Antibody mutations at the surface of ribosomal protein bL12c

The target is large ribosomal subunit protein bL12c: MNTKITNIIEDLKSLTLLEAAELIKQIEETFDVDASITSQSQAIVMPTAVDNSNKNEIEEKTEFDIILEEVPAAKKIAILKVVRSITGLGLKEAKALVESAPKMIKDNTNKENSEEIKQQLEEAGAKVSIK

The starting antibody Fv, with VH and VL each numbered sequentially: VH: QVQLQQSRAELARPGASVKMSCKASGYTSTKLLIQWVKQRPGQALEWIGYILTHKGTTKNNQKFKDKATLTADKSSSTAYMQLSSLTSDDSAVYYCARSRFLGLYWGQGTTLTVSS VL: DIVLTQSPAILSVTPGDSVSLSCRASQSIGKLLHWYQQRSHESPRLLITYATKLESGIPSRFSGNGSGTDFTLNINSVETEDFGMYFCQQDFSRPYTFGGGTKLEIK

Folding the sequences together gives this model.
């Protein structure tokens, strides 16, 4: 393997949230890359899966929480499938979460992802709020 | 990050009622899921219930059904807990906590002393 | 109600020791078990979620394992700041419940 790439990976593992955000900004400037790519790079740059770095964002709220408010009994299975997909929980845990509504099902996500998740859950028959 | 500020320590007589507050600050949001927990020395923590502040929807531990009433003022992002018919068993520290996807972030607690 | 039984009630150790704190649920709760630390005169602090997931800002000497009914919080090389109370909590089924706690104290 290329030693240069290996060293870069080791250095990326040691970065704080703030440092990773600055690196992304500098990469965008250096390579003249479209800022629209930024939402994908957070998972690539930060292997510890650090939450959105709201201190590094200049103007917009970047942290959104999603509450599963109501789960109609007739729609429970459909909603459970969506909840398992979005949370990554095991079946038993996802079932417990759905049965415990009102319950928070996601925190510290971005606006676009939160609206997508809300839409998926509402299409399955749930009542959802984003805060 | 949302911070929870709870009301001051209370001293009450048996049979009285008290109302405690839990105010959220930081990122302003009126949509919180606020939980309440009782802590007495030498005893396990007891879950009282929670409230969805923007709708007023509650889920309560049946043990506290006739003891604790949870309310909220969504315009001020404040949750309230009223304890009624106080006895010495109600002397405790009461916490509010913000629900996370998993686990809780806690306020600083309000000490209630019921003196006979 | 789901009963969480923590043991031992008191664990006396010297700084540098490694310890394990037990939490046992009266029925299976999957991995919906969370661990809190409460230092003297402080509110509880979230350490571990989902039985195994270390919270941001918590030292890596803390770890959790378990699933179903048997759960363990591990502290590798206890430091002086680690002394205090440790509670487990389940949010699998309402009413949510807490264990009775383990007091970690200096020997």
């Amino acid at each position: 393997m290329n030693t240069k790439i290996t060293n870069i990976i080791e250095d990326l593992k040691s970065l704080t949230l703030l440092e990773a955000a600055e690196l992304i900004k500098q990469i965008e400037e250096t390579f003249d890359v479209d800022a629209s790519i930024t939402s994908q790079s957070q998972a690539i740059v930060m292997p510890t899966a650090v939450d959105n770095s709201n201190k590094n964002e200049i103007e917009e709220k970047t942290e959104f929480d999603i509450i599963l408010e109501e789960v109609p009994a007739a729609k429970k299975i459909a909603i459970l499938k969506v909840v398992r997909s979005i949370t990554g929980l095991g079946l038993k845990e996802a079932k417990a979460l759905v049965e415990s509504a009102p319950k928070m099902i996601k925190d510290n996500t971005n606006k676009e992802n939160s609206e997508e998740i809300k839409q998926q859950l509402e299409e399955a028959g749930a009542k959802v709020s984003i805060k | 990050q949302v911070q929870l500020q709870q009301s001051r320590a209370e001293l009450a007589r048996p049979g009285a009622s008290v109302k405690m507050s839990c105010k959220a600050s930081g990122y302003t949001s009126t949509k919180l899921l606020i939980q309440w927990v009782k802590q007495r020395p030498g005893q396990a923590l007891e879950w009282i219930g929670y409230i969805l502040t923007h709708k007023g929807t509650t889920k309560n531990n049946q043990k506290f059904k006739d003891k604790a009433t949870l309310t909220a003022d969504k315009s001020s992002s404040t949750a309230y807990m009223q304890l009624s018919s106080l006895t010495s068993d109600d002397s405790a520290v009461y916490y509010c906590a913000r629900s996370r996807f998993l686990g809780l972030y806690w306020g600083q607690g309000t000490t209630l002393t019921v003196s006979s | 109600d789901i009963v969480l039984t923590q043991s031992p009630a008191i664990l006396s150790v010297t700084p540098g020791d490694s310890v394990s704190l037990s939490c046992r649920a009266s029925q299976s709760i999957g991995k919906l078990l969370h661990w809190y630390q409460q230092r003297s005169h402080e509110s509880p602090r979230l350490l571990i979620t989902y039985a195994t997931k270390l919270e941001s800002g918590i030292p890596s000497r803390f770890s959790g394992n378990g699933s179903g009914t048997d759960f363990t919080l591990n502290i590798n090389s206890v430091e002086t700041e680690d002394f205090g109370m440790y509670f487990c909590q389940q949010d699998f089924s309402r009413p949510y419940t807490f264990g009775g706690g383990t007091k970690l104290e200096i020997k």

Every structure and every effect on binding described here comes from computation, not experiment.

1. What does VH L52Y/K55E do to the starting design? Result: a predicted loss. VH Lys55 formed a salt bridge with the target's Glu69. Glutamate puts a like charge there, though it pairs with target Lys131. VH Tyr52 keeps leucine's contact with target Ile67 but not Glu69. The pose shifts, and VH His54 also loses its hydrogen bond to Glu69.

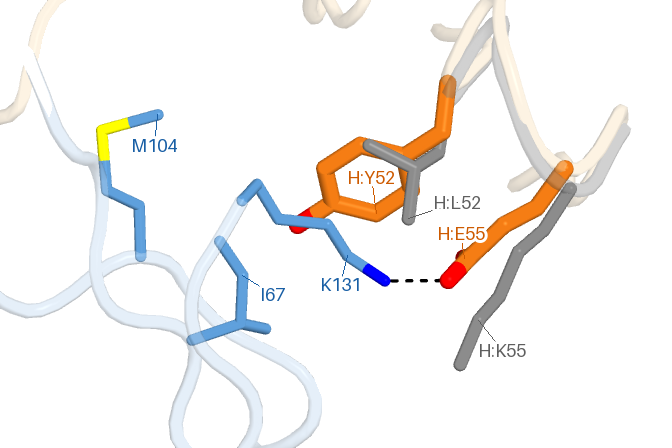
VH L52Y/K55E near target Ile67, Met104 and Lys131, with old side chains gray, new ones orange and target residues blue. Here and below, any dashes link polar atoms that lie close in one sampled model; the text goes by what most predictions agree on, which may be fewer bonds.

2. How does VH T28N/K55E compare with the start? Result: predicted affinity is essentially unchanged. VH Thr28 had no steady contact, whereas asparagine hydrogen-bonds to the target's Glu63 backbone and packs against Lys131. VH Glu55 trades the salt bridge with target Glu69 for one with Lys127. These gains may offset the like charge now facing Glu69.

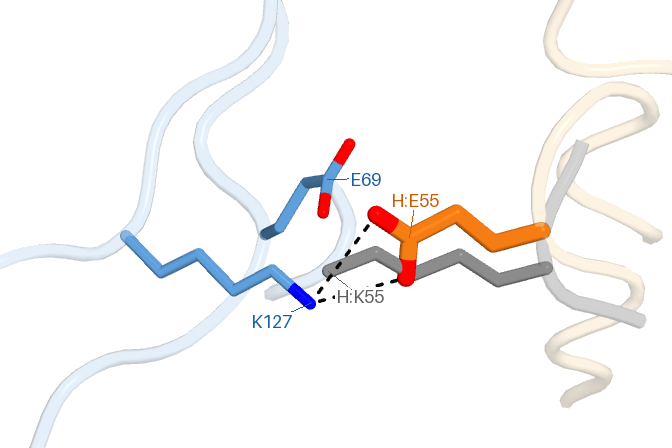
VH K55E with target Glu69 and Lys127.

3. What about VH T28N/L52Y? Result: no clear change is predicted. VH Asn28 engages target Lys131, while VH Tyr52 retains leucine's packing and adds hydrogen bonds to target Glu69 and Ser129. However, VH His54 loses its bond to Glu69 and VH Lys59 leaves target Pro102, so contacts seem to be exchanged more than added.

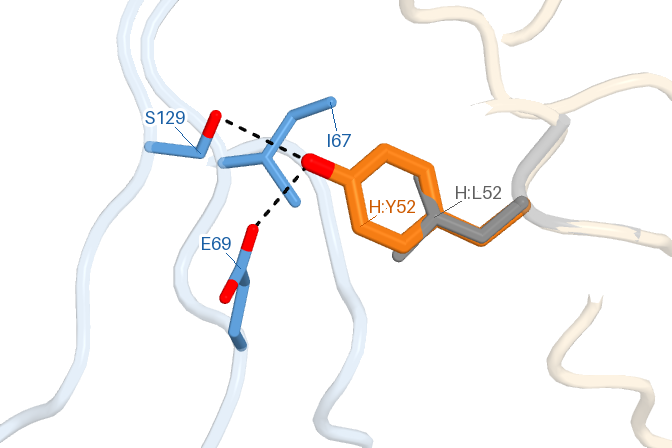
VH L52Y with target Ile67, Glu69 and Ser129.

4. What happens with VH T28N and VL S93T? Result: the predicted effect is neutral. VH Asn28 again reaches the target's Glu63 backbone and Lys131, without evident benefit. Neither serine nor threonine at VL 93 makes a steady target contact. The starting design remains the reference.

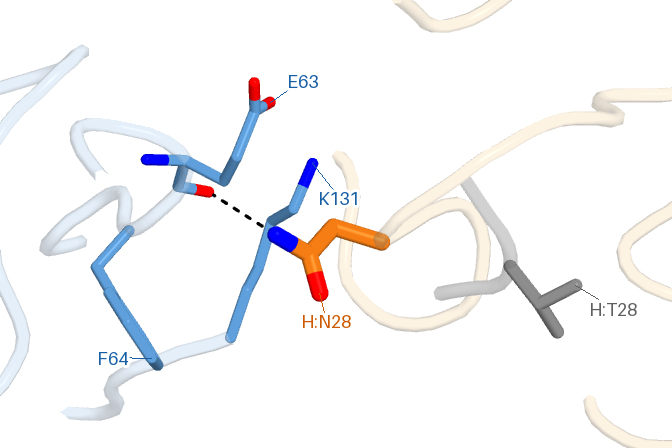
VH T28N with target Glu63, Phe64 and Lys131.

5. How does VL R94S/Y96L fare? Result: it is expected to reduce affinity sharply, and no reliable pose emerges. VL Arg94 packed against target Ser100 and hydrogen-bonded to its backbone, which serine may be too short to do. VL Tyr96 only grazed target Ser100 and Lys103.

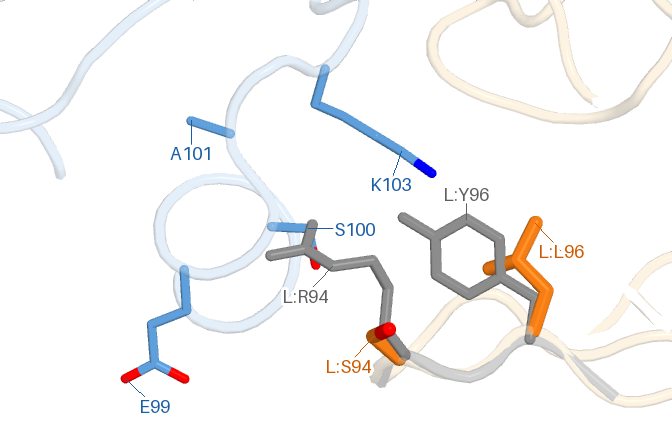
VL R94S/Y96L laid onto the earlier pose, with target Glu99, Ser100, Ala101 and Lys103.

6. What comes of VH R100F with VL Y96N? Result: a large predicted loss, with the binding geometry left uncertain. VH Arg100 made a salt bridge with target Asp107, which uncharged phenylalanine cannot reproduce. That is a plausible cause, but VL Tyr96 loses its ring in the same variant.

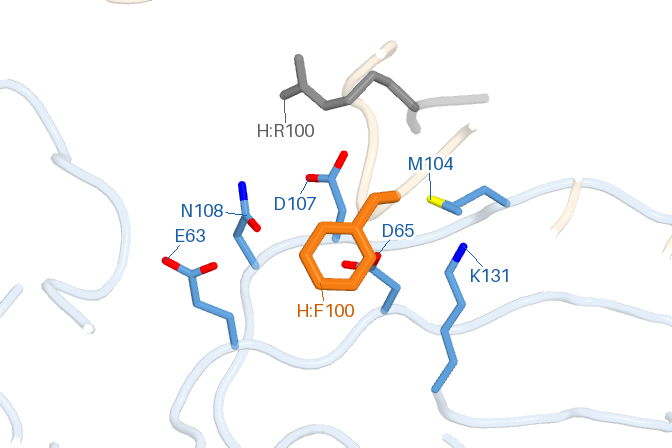
VH R100F laid onto the earlier pose, with target Glu63, Asp65, Met104, Asp107, Asn108 and Lys131.

7. What is the effect of VH T28N/T57I? Result: it is expected to enhance affinity, and becomes the best design so far. VH Asn28 adds its familiar contacts with target Glu63 and Lys131. The more hydrophobic VH Ile57 merely brushes target Pro102, as threonine did. Since earlier Asn28 variants were neutral, the contacts do not fully explain the gain.

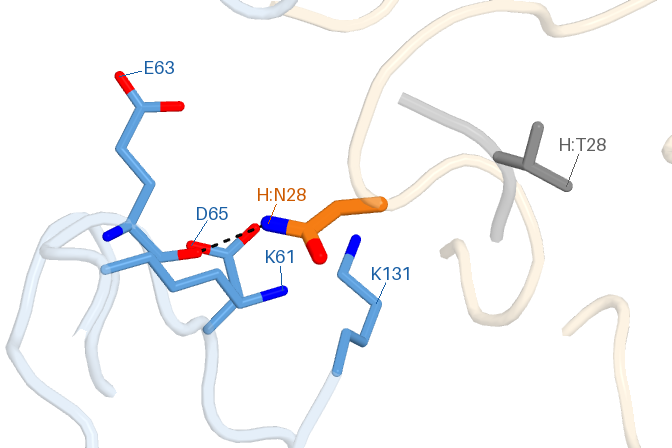
VH T28N with target Lys61, Glu63, Asp65 and Lys131.

8. On this new background, what do VH N28S and VL Y96Q do? Result: they are predicted to destabilize the complex greatly. The shorter VH Ser28 loses target Glu63 and Lys131, and VL Gln96 makes no steady contact. VH Tyr50 also loses its hydrogen bonds to the target's Ser100 and Pro102 backbone, despite new VL bonds to target Lys92 and Pro102.

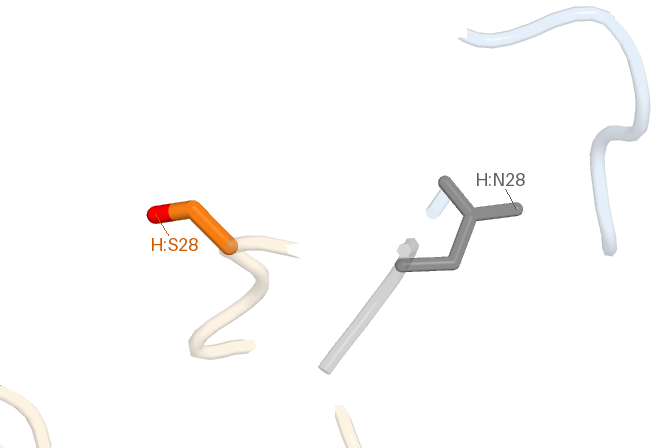
VH N28S, with no target residue close enough to be drawn.

9. How does VH K55E/R98Q perform? Result: a predicted gain, and both mutations are carried forward. VH Arg98 paired with target Asp65 but sat near the like-charged Lys131, and glutamine gives up both interactions. VH Glu55 now forms a salt bridge with Lys131, though it still faces target Glu69. VH Arg100 gains contacts with target Asp107 and Asn108. Less positive charge around Lys131 may be what helps.

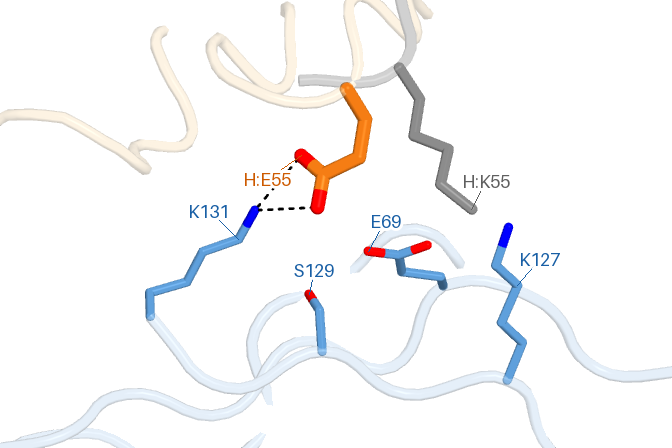
VH K55E with target Glu69, Lys127, Ser129 and Lys131.

10. What if VH L52Y and VL Y96L are added? Result: the predicted effect is positive, giving a new best design so far. VH Tyr52 keeps leucine's packing on target Glu69 and Pro102, adds Ile67, and hydrogen-bonds to Glu69. VL Leu96 gives up tyrosine's bond to target Lys103, while VH Asn28 and Thr30 gain backbone bonds to target Lys131. Both mutations appeared earlier in predicted losses, so context evidently matters.

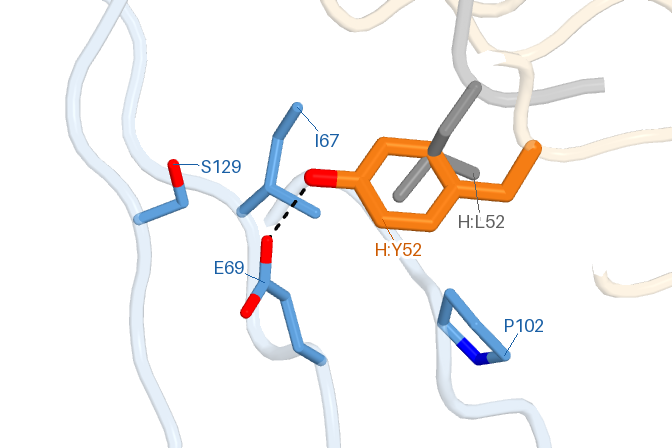
VH L52Y with target Ile67, Glu69, Pro102 and Ser129.

11. What does VH N28T/Y52L, restoring two starting residues, do? Result: affinity is expected to fall steeply. VH Asn28 had hydrogen-bonded to target Lys61 and Lys131, whereas threonine holds neither. VH Leu52 still packs against target Ile67 and Pro102, but has no hydroxyl for Glu69. VH Leu33 also loses target Pro102 and Met104. The two reversions cannot be weighed separately.

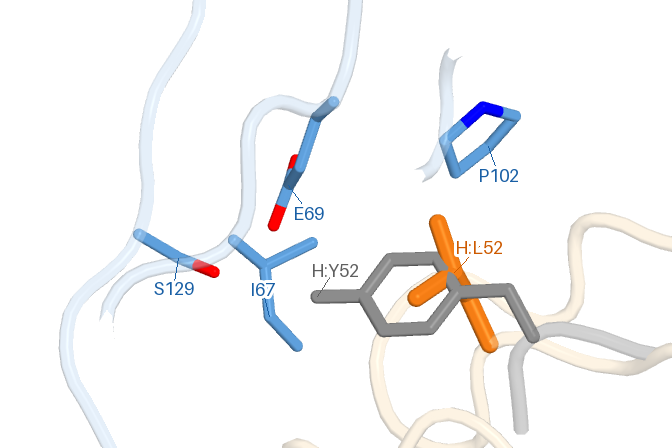
VH Y52L with target Ile67, Glu69, Pro102 and Ser129.

12. What follows from VH T30Y/K31Q? Result: the predicted effect is negative. VH Tyr30 loses threonine's backbone bond to target Lys131. VH Gln31 still packs against Lys131 but lacks lysine's hydrogen bond to target Ser129. VH Asn28 loosens its hold on Lys131 too, suggesting that the loop sits differently.

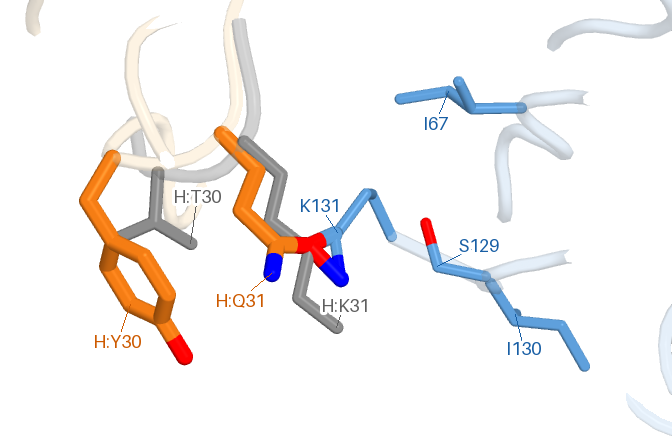
VH T30Y/K31Q with target Ile67, Ser129, Ile130 and Lys131.

13. How about VH T30P with VL L32Y? Result: a severe predicted loss, without a trustworthy pose. VH Thr30 bonded to target Lys131 through its backbone, and proline both restricts the backbone and lacks an amide hydrogen. VL Leu32 packed against target Glu93, where tyrosine might be too bulky. Either could be responsible.

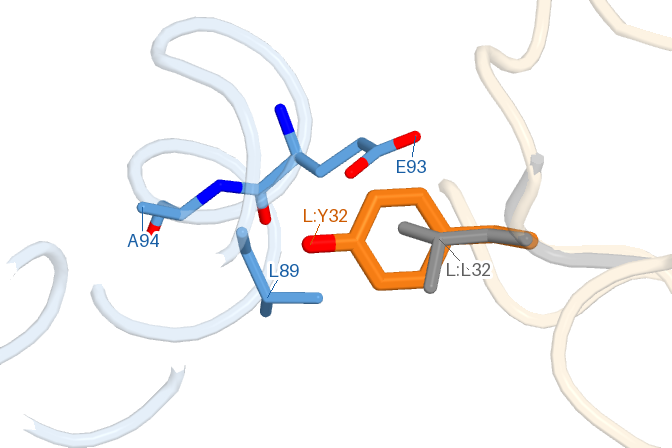
VL L32Y laid onto the earlier pose, with target Leu89, Glu93 and Ala94.

14. Where does VH T30I/Y50Q lead? Result: it is predicted to stabilize the complex, and both mutations are kept. VH Ile30, beta-branched like threonine, preserves the backbone bond to target Lys131. VH Tyr50 had by now only glancing contact with target Ser100, Ala101 and Pro102. The flexible glutamine hydrogen-bonds to the Pro102 backbone, which may contribute to the gain.

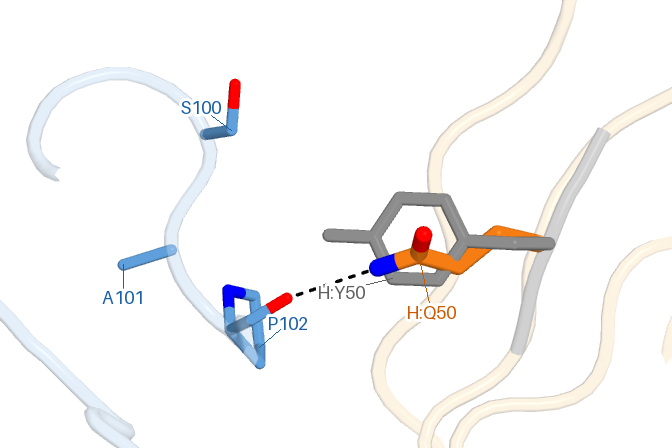
VH Y50Q with target Ser100, Ala101 and Pro102.

15. What do VH F101K and VL R94N do? Result: a large predicted loss, and the complex cannot be modelled reliably. VH Phe101 lay against target Thr87, Leu97 and Met104 through Asp107, a partly hydrophobic patch that probably suits a charged lysine poorly. VL Asn94 also replaces the arginine that held target Ser100.

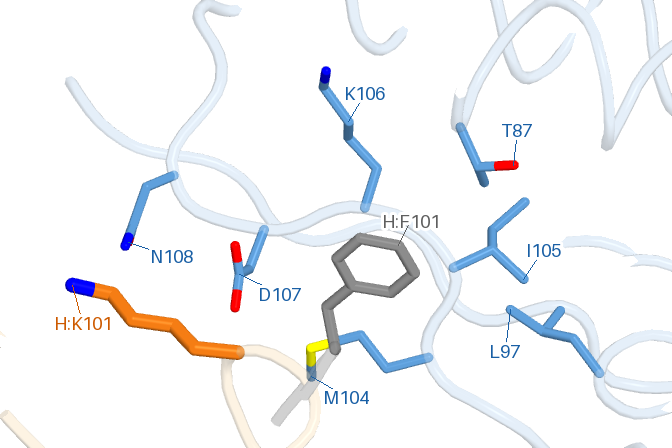
VH F101K laid onto the earlier pose, with target Thr87, Leu97, Met104, Ile105, Lys106, Asp107 and Asn108.

The best design overall is variant 14, carrying VH T28N/T30I/Y50Q/L52Y/K55E/T57I/R98Q and VL Y96L. Its interface is modelled with confidence, and its predicted affinity is far above that of the start.

Its sequence is: VH: QVQLQQSRAELARPGASVKMSCKASGYNSIKLLIQWVKQRPGQALEWIGQIYTHEGITKNNQKFKDKATLTADKSSSTAYMQLSSLTSDDSAVYYCAQSRFLGLYWGQGTTLTVSS VL: DIVLTQSPAILSVTPGDSVSLSCRASQSIGKLLHWYQQRSHESPRLLITYATKLESGIPSRFSGNGSGTDFTLNINSVETEDFGMYFCQQDFSRPLTFGGGTKLEIK

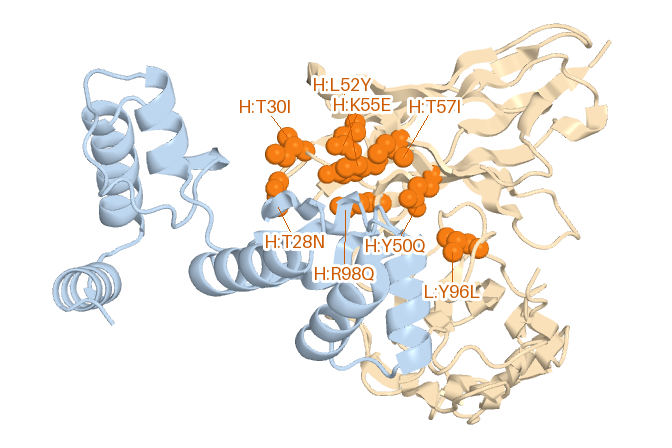
The final complex, with the target pale blue, the binder pale orange and side chains that differ from the start as orange spheres.

What does this target want? The predictions favor an aromatic VH Phe101 on the patch around target Leu97 and Ile105, beside a positive VH Arg100 for target Asp65 and Asp107. VL Arg94 holds target Ser100, VL Asp91 pairs with Lys103, and VL Leu32, Tyr50 and Phe92 cover the region from Leu89 to Ala96.

Around target Lys131, they favor hydrogen bonding from VH Asn28, Lys31 and the backbone of a beta-branched residue at VH 30. VH Tyr52 offers both a ring for target Ile67 and a hydroxyl for Glu69, while VH Gln50 and Ile57 meet Pro102. VH Glu55 can pair with target Lys127, but featured in a gain only alongside VH R98Q.

The predictions argue against shortening VL Arg94, removing the charge at VH 100, adding one at VH 101, putting proline or tyrosine at VH 30, or replacing VH Asn28 once it is established. Small polar residues at VL 96 and tyrosine at VL 32 also look risky. Every variant carried two mutations, so these preferences are inferences from combinations.